Mutating a minibinder against a secreted Actinomycetes protein

The surface that the binder covered was a patchwork of short helices and loops on a secreted protein from Actinomycetes, with aromatic, aliphatic and charged side chains lying close together. The binder was a 66-residue minibinder with two helices. All structures and binding outcomes described here came from computer prediction, and none was measured.

Target sequence: MRKLGTLVTSLGLLALGAAFPSTAQAAPQQGYYCDQTWSQTGRDGYVRAWSGFDCTGTLLGAAYDNDLSWGDQGGAFQNRDAYEVKSVMNNGYVGGRDVVAFYEIHNSGASYVCLSPYELYADDITDNHFTSGAPVNHIAFHRWMTAADCAGNSWLT

Starting binder sequence: MKSLSSEERKKIENILELVAHELFRRFRKIFPPDFDDHKRRRKREKFLEKLVDFLKKELRKALRKA

Co-folded model of the target and the binder:
Amino acid sequence: MRKLGTLVTSLGLLALGAAFPSTAQAAPQQGYYCDQTWSQTGRDGYVRAWSGFDCTGTLLGAAYDNDLSWGDQGGAFQNRDAYEVKSVMNNGYVGGRDVVAFYEIHNSGASYVCLSPYELYADDITDNHFTSGAPVNHIAFHRWMTAADCAGNSWLT
Amino acid sequence: MKSLSSEERKKIENILELVAHELFRRFRKIFPPDFDDHKRRRKREKFLEKLVDFLKKELRKALRKA
């Protein structure tokens, strides 16, 4: 009875789209578990991260505020979270600083990737790139910002 | 139908956001942008933002009148 049977929206739209190559119908659709999580949480003001793809595995944390170091002790994200993360969700309220920027390098604002509150989540961050061009295979810290502040050319999808 | 709980309304709004997002993801993949620049991406996200806001506003109006 878990959450698999209640979300019709992601299955019908995603699996039948002309843009997808043929796929086996037995496999869950891309974003299936993230959709289930969104349907239950919606916008509650947090950014969340998971150790598995598609919002699965261990919930590494949920942050209401900025977390300026995912790798140190303390804060909503800590220890190995910087290197374990595979998927993220922006459950932020719309308005103001509602975009989450995820940063590549500790104490550096030069390289980041942004997650829009209308994209909802990235089910696989590792096929995305920071503004530096590096693959998103770790997150050093995050900040909430406006869409205008994310004027770079890298957005999570 | 005035008796939807706040929890039920929240769940419906969450589903509307999923529907709008999935619709736009599908259209983006079917009709990929020929111009993959910053301004076109922001225009598409602005449009999605307005679409979601409109759908939520109309839903809230309909629930309030019921």

Each step mutated the baseline, meaning the best design up to that point, and was compared with it. The starting binder, which had no reliably modelled position on the target, served as the first baseline.

Step 1 changed glutamate 17 to aspartate in the first helix, and predicted affinity increased. The binder now took a definite position, with Asp17 forming a salt bridge to target Arg43, hydrogen bonding to Trp38 and resting against Trp38 and Leu120. The shorter side chain probably held its carboxylate at a better distance from these partners. This became the baseline.

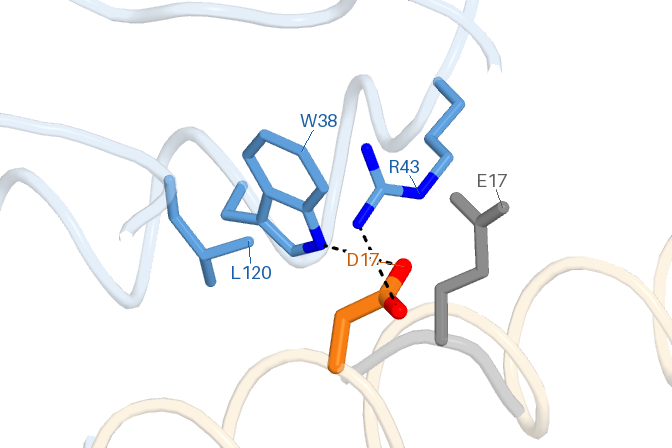
Glutamate 17 to aspartate beside target Trp38, Arg43 and Leu120, with the old side chain gray, the new one orange and target residues blue. The close-ups each come from a single predicted structure, whose polar contacts are dashed; the text counts only contacts that most of the models share.

Once step 2 introduced lysine 10 to tyrosine, leucine 18 to isoleucine, lysine 65 to glutamate and alanine 66 to arginine, the modelled interaction weakened. Tyr10 traded the lysine's hydrogen bond to the backbone of target Arg43 for one to that of Thr41. Ile18 kept the leucine's contacts with target Asp35 and Trp38 and added Ser39, while positions 65 and 66 stayed off the target. The binder shifted, and its His21 lost target Tyr121. No single mutation could be blamed, and all were dropped.

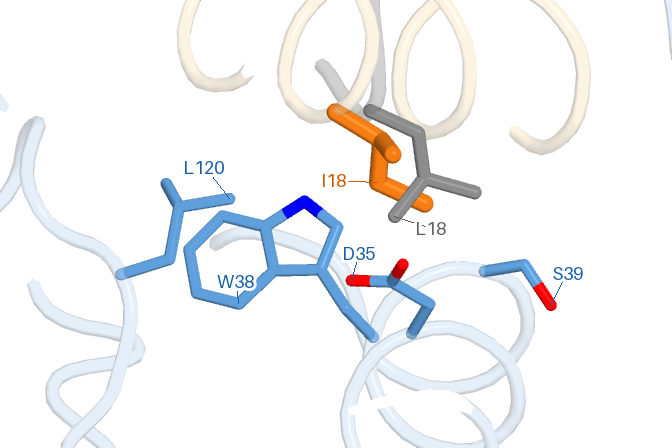
Leucine 18 to isoleucine near target Asp35, Trp38, Ser39 and Leu120, with the old binder laid onto the new pose.

In step 3, histidine 21 to methionine appeared to leave predicted affinity lower. In the first helix, His21 had lain against target Glu119, Leu120 and Tyr121, hydrogen bonding to Tyr121 and the Glu119 backbone. The variant could not be placed with confidence and was discarded. Methionine cannot replace those bonds, which this baseline may have depended on.

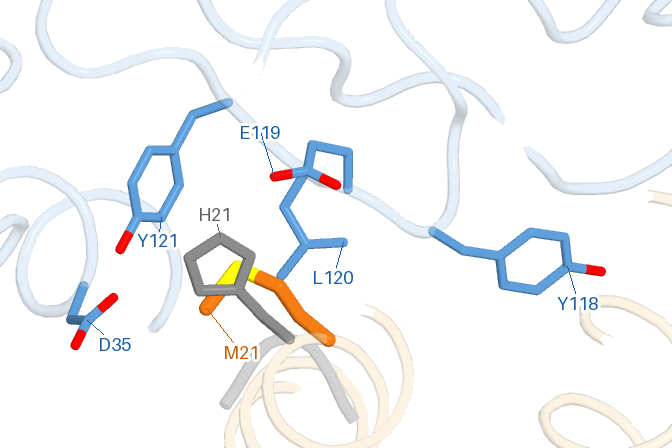
Histidine 21 to methionine near target Asp35, Tyr118, Glu119, Leu120 and Tyr121.

The alanine 66 to isoleucine form, in step 4, was predicted to grip the target about as tightly as the baseline. Neither residue made lasting contact from the binder's C-terminus, so the added bulk presumably had nothing to act on. Alanine stayed.

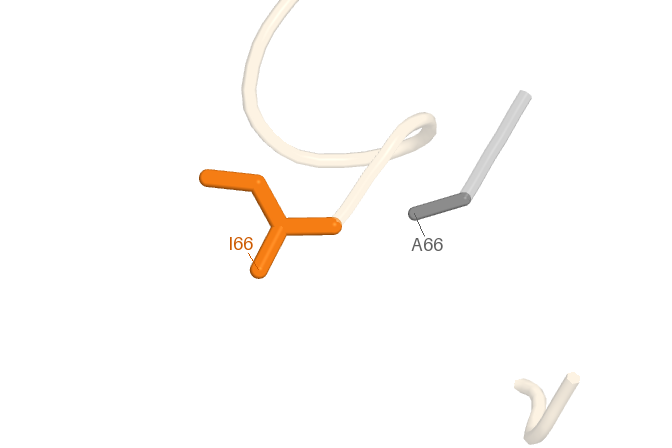
Alanine 66 to isoleucine, with the old binder laid onto the new pose and no target residue near enough to draw.

Step 5, leucine 18 to glutamate, pushed computed binding sharply downward. Leu18 had nestled against target Asp35 and Trp38, whereas the variant had no dependable placement. A carboxylate here would sit beside another negative charge and replace a nonpolar contact with the tryptophan, which likely explained the loss. Leucine was retained.

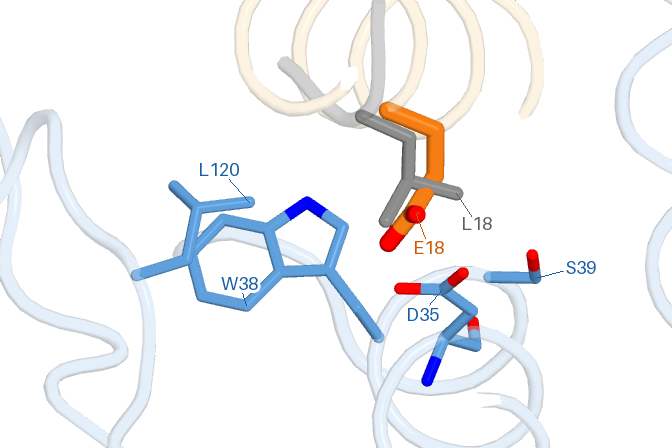
Leucine 18 to glutamate near target Asp35, Trp38, Ser39 and Leu120, with the variant laid onto the earlier pose.

Step 6 combined methionine 1 to glycine, histidine 21 to methionine, glutamate 22 to arginine and arginine 41 to serine, and predicted affinity increased greatly. Where Glu22 had made no lasting contact, Arg22 formed a salt bridge with target Asp35 and a hydrogen bond to Tyr121. Met21 covered target Glu119, Leu120 and Tyr121 without the histidine's hydrogen bonds. Position 1 remained free, and Ser41, in the second helix, only grazed target Gly152. The binder moved, bringing its Phe24 onto target Ser116 and its Arg25 onto Glu119.

The new charge pairing was a plausible contributor, but this step could not apportion the credit. Since Met21 alone had lowered predicted binding, its effect may have depended on its companions, or been outweighed by them. All four mutations entered the baseline.

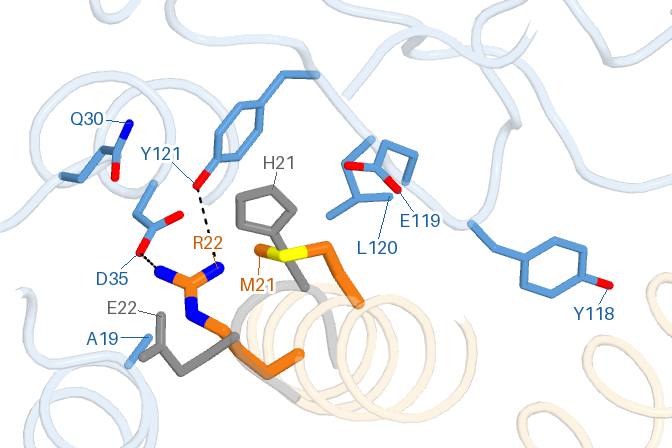
Histidine 21 to methionine and glutamate 22 to arginine among target Ala19, Gln30, Asp35, Tyr118, Glu119, Leu120 and Tyr121.

With arginine 25 to tyrosine in step 7, the modelled interaction weakened greatly. From the first helix, Arg25 had made a salt bridge with target Glu119 and hydrogen bonds to the backbones of Glu119 and Tyr121. Tyr25 held no stable contact, and the binder shifted. A neutral ring evidently could not stand in for a long, charged hydrogen-bond donor, and the mutation was dropped.

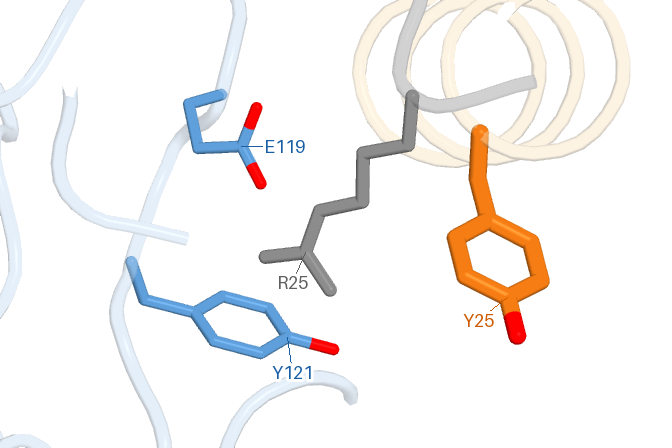
Arginine 25 to tyrosine beside target Glu119 and Tyr121.

Valine 52 to lysine, in step 8, seemed to leave computed affinity lower. Val52 in the second helix had leaned on target Tyr118, but Lys52 gave that up and lay near the like charge of target Arg43. Repulsion may have driven the accompanying shift, in which binder Arg28 and Pro33 left target Trp155. Valine was kept.

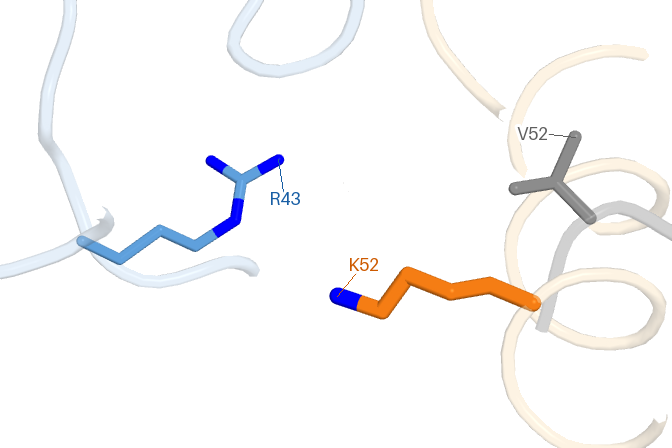
Valine 52 to lysine near target Arg43, with the old binder laid onto the new pose.

The serine 5 to asparagine form, in step 9, was predicted to grip the target more tightly. Neither residue in this N-terminal loop had a steady partner on the target, and binder Arg22 lost its hydrogen bond to target Tyr121, so the contacts did not explain the gain. Asn5 joined the baseline.

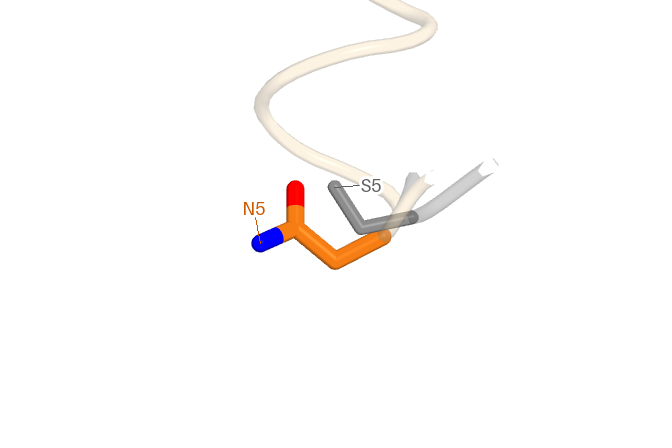
Serine 5 to asparagine, with no target residue near enough to draw.

In step 10, phenylalanine 24 to tyrosine drove predicted binding steeply downward. The ring on the first helix still lay against target Ser116, Tyr118 and Glu119, and even gained a hydrogen bond to Ser116, while binder Asp34 lost target Gly152. These changes hardly accounted for so large a drop, though the hydroxyl may have been costly to bury. Phenylalanine stayed.

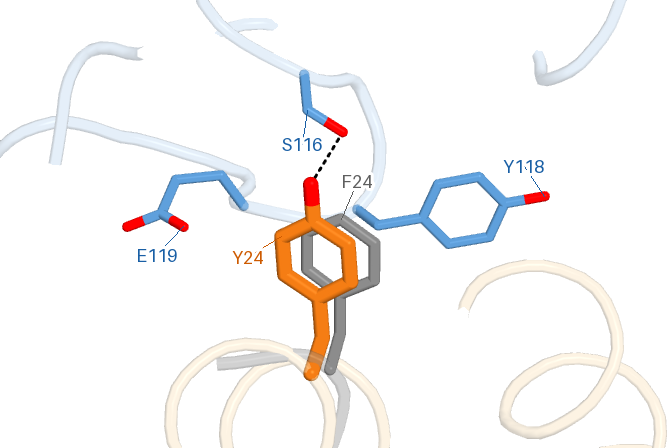
Phenylalanine 24 to tyrosine beside target Ser116, Tyr118 and Glu119.

Step 11 changed serine 41 to arginine, restoring the starting residue, and predicted affinity decreased greatly. Ser41 had no lasting contact in this baseline. Arg41 reached target Trp155, but the binder shifted and its Arg28 and Pro33 came off that ring, suggesting that the long side chain crowded them out. This implied that serine had contributed in step 6, and it was retained.

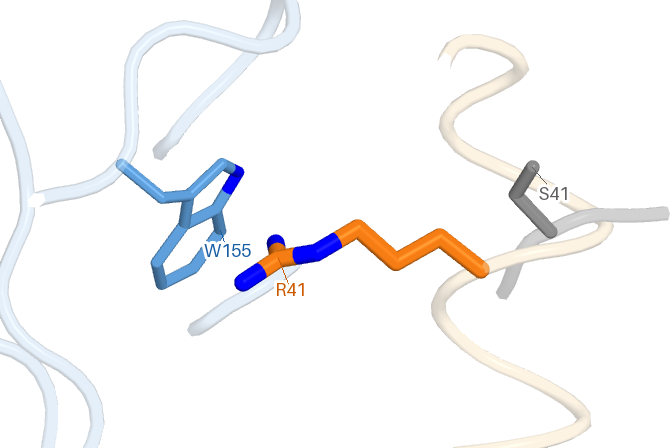
Serine 41 to arginine beside target Trp155.

Once isoleucine 15 to glutamine was introduced in step 12, the computed interaction weakened. Ile15 in the first helix had packed against target Val8 and Leu11, whereas Gln15 hydrogen bonded to target Ser39 instead. The polar bond apparently did not repay the lost hydrophobic contact, and the baseline stood.

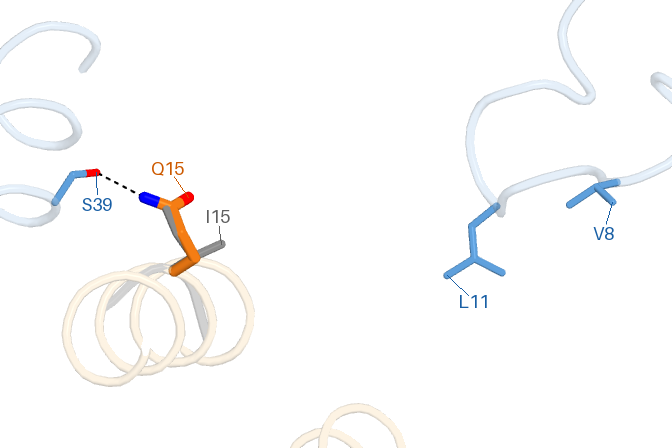
Isoleucine 15 to glutamine near target Val8, Leu11 and Ser39.

It appeared in step 13 that arginine 44 to valine left predicted affinity lower. Neither residue steadily touched the target, yet binder Phe24 lost target Ser116 and binder Asp34 lost target Gly152. Any effect was probably indirect, perhaps because valine suited the second helix less well. Arginine remained.

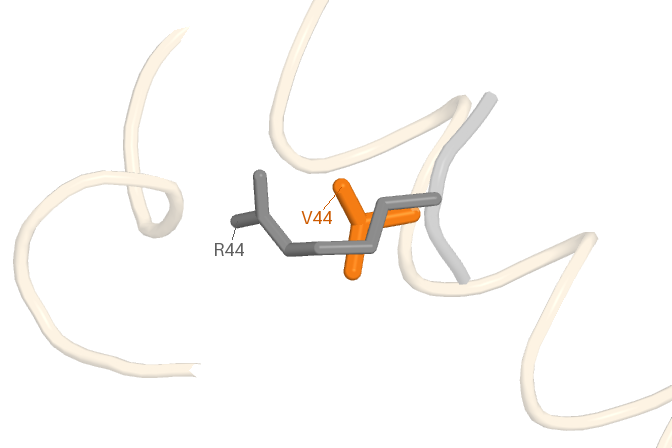
Arginine 44 to valine, with no target residue near enough to draw.

The phenylalanine 24 to valine form, in step 14, was modelled as gripping less tightly. Val24 still touched target Tyr118 but no longer reached Ser116 or Glu119, and binder Asp17 lost its hydrogen bond to target Trp38. Valine was probably too small to fill the ring's place, and it was not adopted.

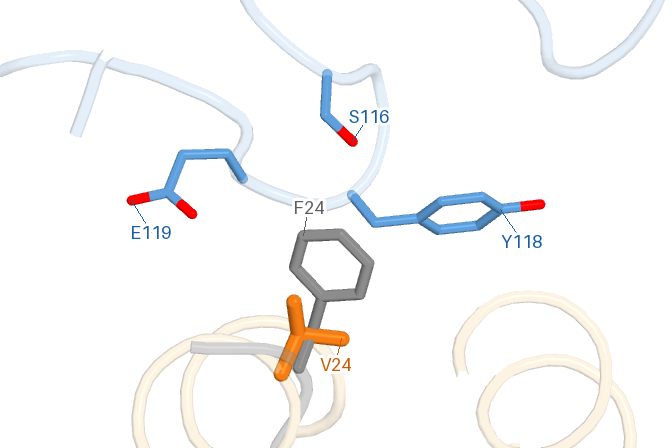
Phenylalanine 24 to valine near target Ser116, Tyr118 and Glu119.

In step 15, lysine 10 to glutamate, valine 19 to methionine, histidine 38 to phenylalanine and aspartate 53 to valine together pushed predicted binding far downward. No trustworthy pose remained. Previously, Lys10 had bonded to the backbone of target Arg43, Val19 had touched target Leu11, binder His38 had brushed target Ala148 and Cys150, and Asp53 had hydrogen bonded to target Tyr118. Losing those hydrogen bonds was one possible cause, but the mutations could not be separated. None was kept.

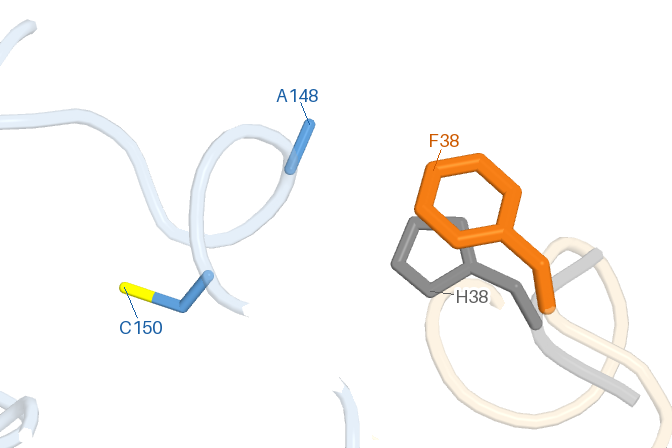
Histidine 38 to phenylalanine near target Ala148 and Cys150, with the variant laid onto the earlier pose.

Step 16 changed glutamate 49 to serine in the second helix, and computed affinity decreased. Both residues touched target Tyr118, and small contacts were rearranged around target Gly152, Asn153 and Trp155. No clear cause emerged, although serine offers less surface and favors a helix less. Glutamate stayed.

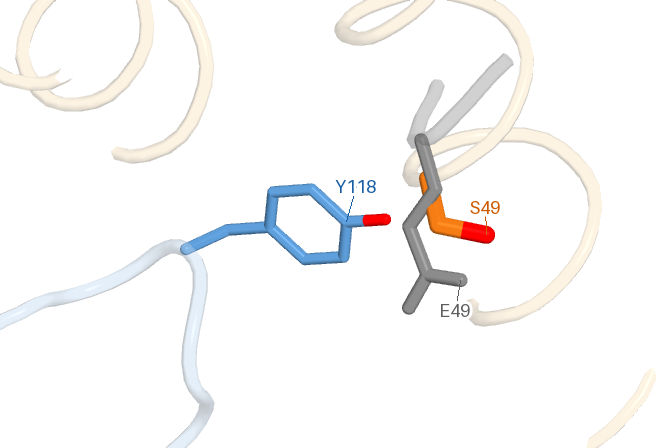
Glutamate 49 to serine beside target Tyr118.

After arginine 28 to lysine in step 17, the predicted interaction weakened. Arg28 in the first helix had rested on target Trp155, while Lys28 formed a salt bridge with target Glu119 instead, and binder Pro33 also left the tryptophan. Arginine's flat guanidinium group likely suited the aromatic ring better than lysine's amine, and the baseline was unchanged.

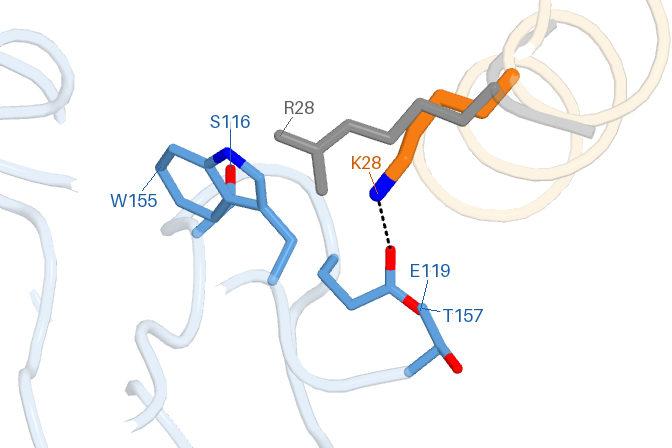
Arginine 28 to lysine near target Ser116, Glu119, Trp155 and Thr157.

Arginine 25 to lysine, in step 18, seemed to leave modelled affinity lower. Lys25 preserved the salt bridge to target Glu119 and the hydrogen bond to the Tyr121 backbone, but lost the bond to the Glu119 backbone and the packing on Tyr121. As the drop was smaller than with tyrosine, charge probably supplied part of arginine's value and its forked tip the rest. Arginine was kept.

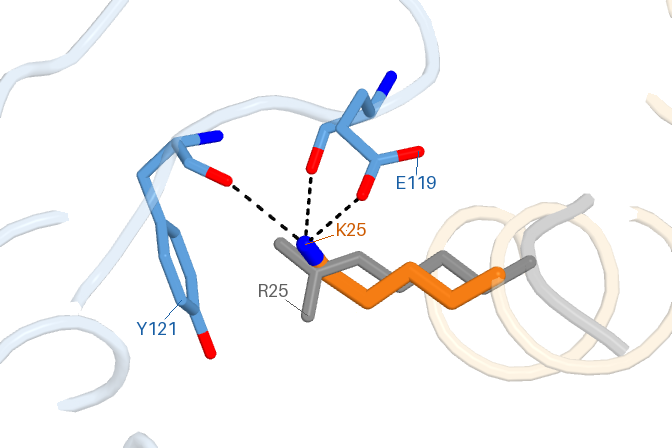
Arginine 25 to lysine beside target Glu119 and Tyr121.

The step 19 form, with glutamate 8 to tyrosine, lysine 10 to proline, lysine 11 to leucine and phenylalanine 24 to leucine, was predicted to grip less tightly. Position 8 stayed clear of the target, and binder Leu11 only skimmed target Ser39. Pro10, a poor helix former, lost the bond to the target Arg43 backbone, and Leu24, like valine before it, reached only target Tyr118. Either could have contributed, and the set was discarded.

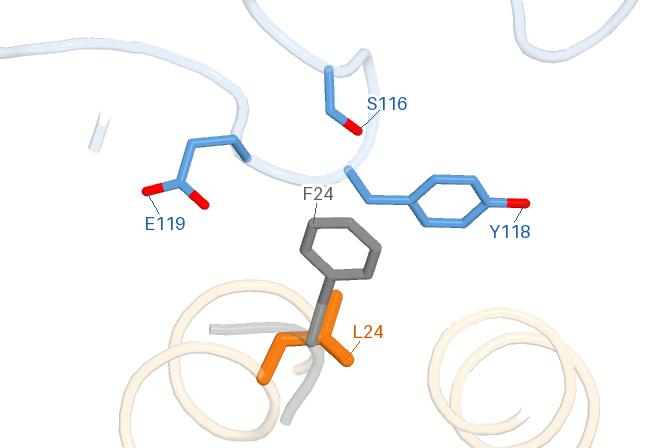
Phenylalanine 24 to leucine near target Ser116, Tyr118 and Glu119.

The best design overall was the baseline from step 9, which carried Gly1, Asn5, Asp17, Met21, Arg22 and Ser41. It had a confidently modelled interface and was predicted to bind far better than the start.

Final binder sequence: GKSLNSEERKKIENILDLVAMRLFRRFRKIFPPDFDDHKRSRKREKFLEKLVDFLKKELRKALRKA

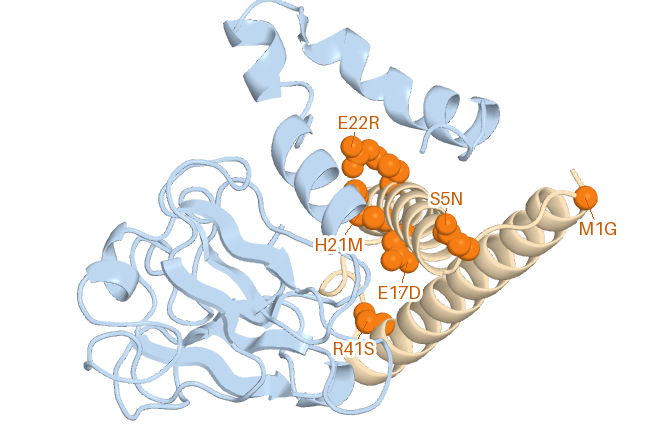
The final complex, with the target pale blue, the binder pale orange and side chains that differ from the start as orange spheres.

The predictions favored a binder whose first helix carried most of the interface. They preferred aspartate at position 17 for target Trp38 and Arg43, and hydrophobic side chains at 15, for target Val8 and Leu11, and at 18, for Trp38. Along the target loop from Ser116 to Tyr121, they favored phenylalanine at 24 and arginine at 25, with another arginine at 28 for target Trp155. Met21 on that loop and Arg22 opposite target Asp35 were supported only as part of a combination. The second helix did best with Glu49 and Val52 against target Tyr118, which binder Asp53 also contacted, and with a small residue at 41.

The predictions argued against a negative charge at 18, a positive charge at 52, a polar residue at 15, arginine at 41, and either an added hydroxyl or a smaller side chain at 24. Even lysine fell short of arginine at 25 and 28, and a new hydrogen bond or salt bridge did not make up for lost packing at 15 or 28.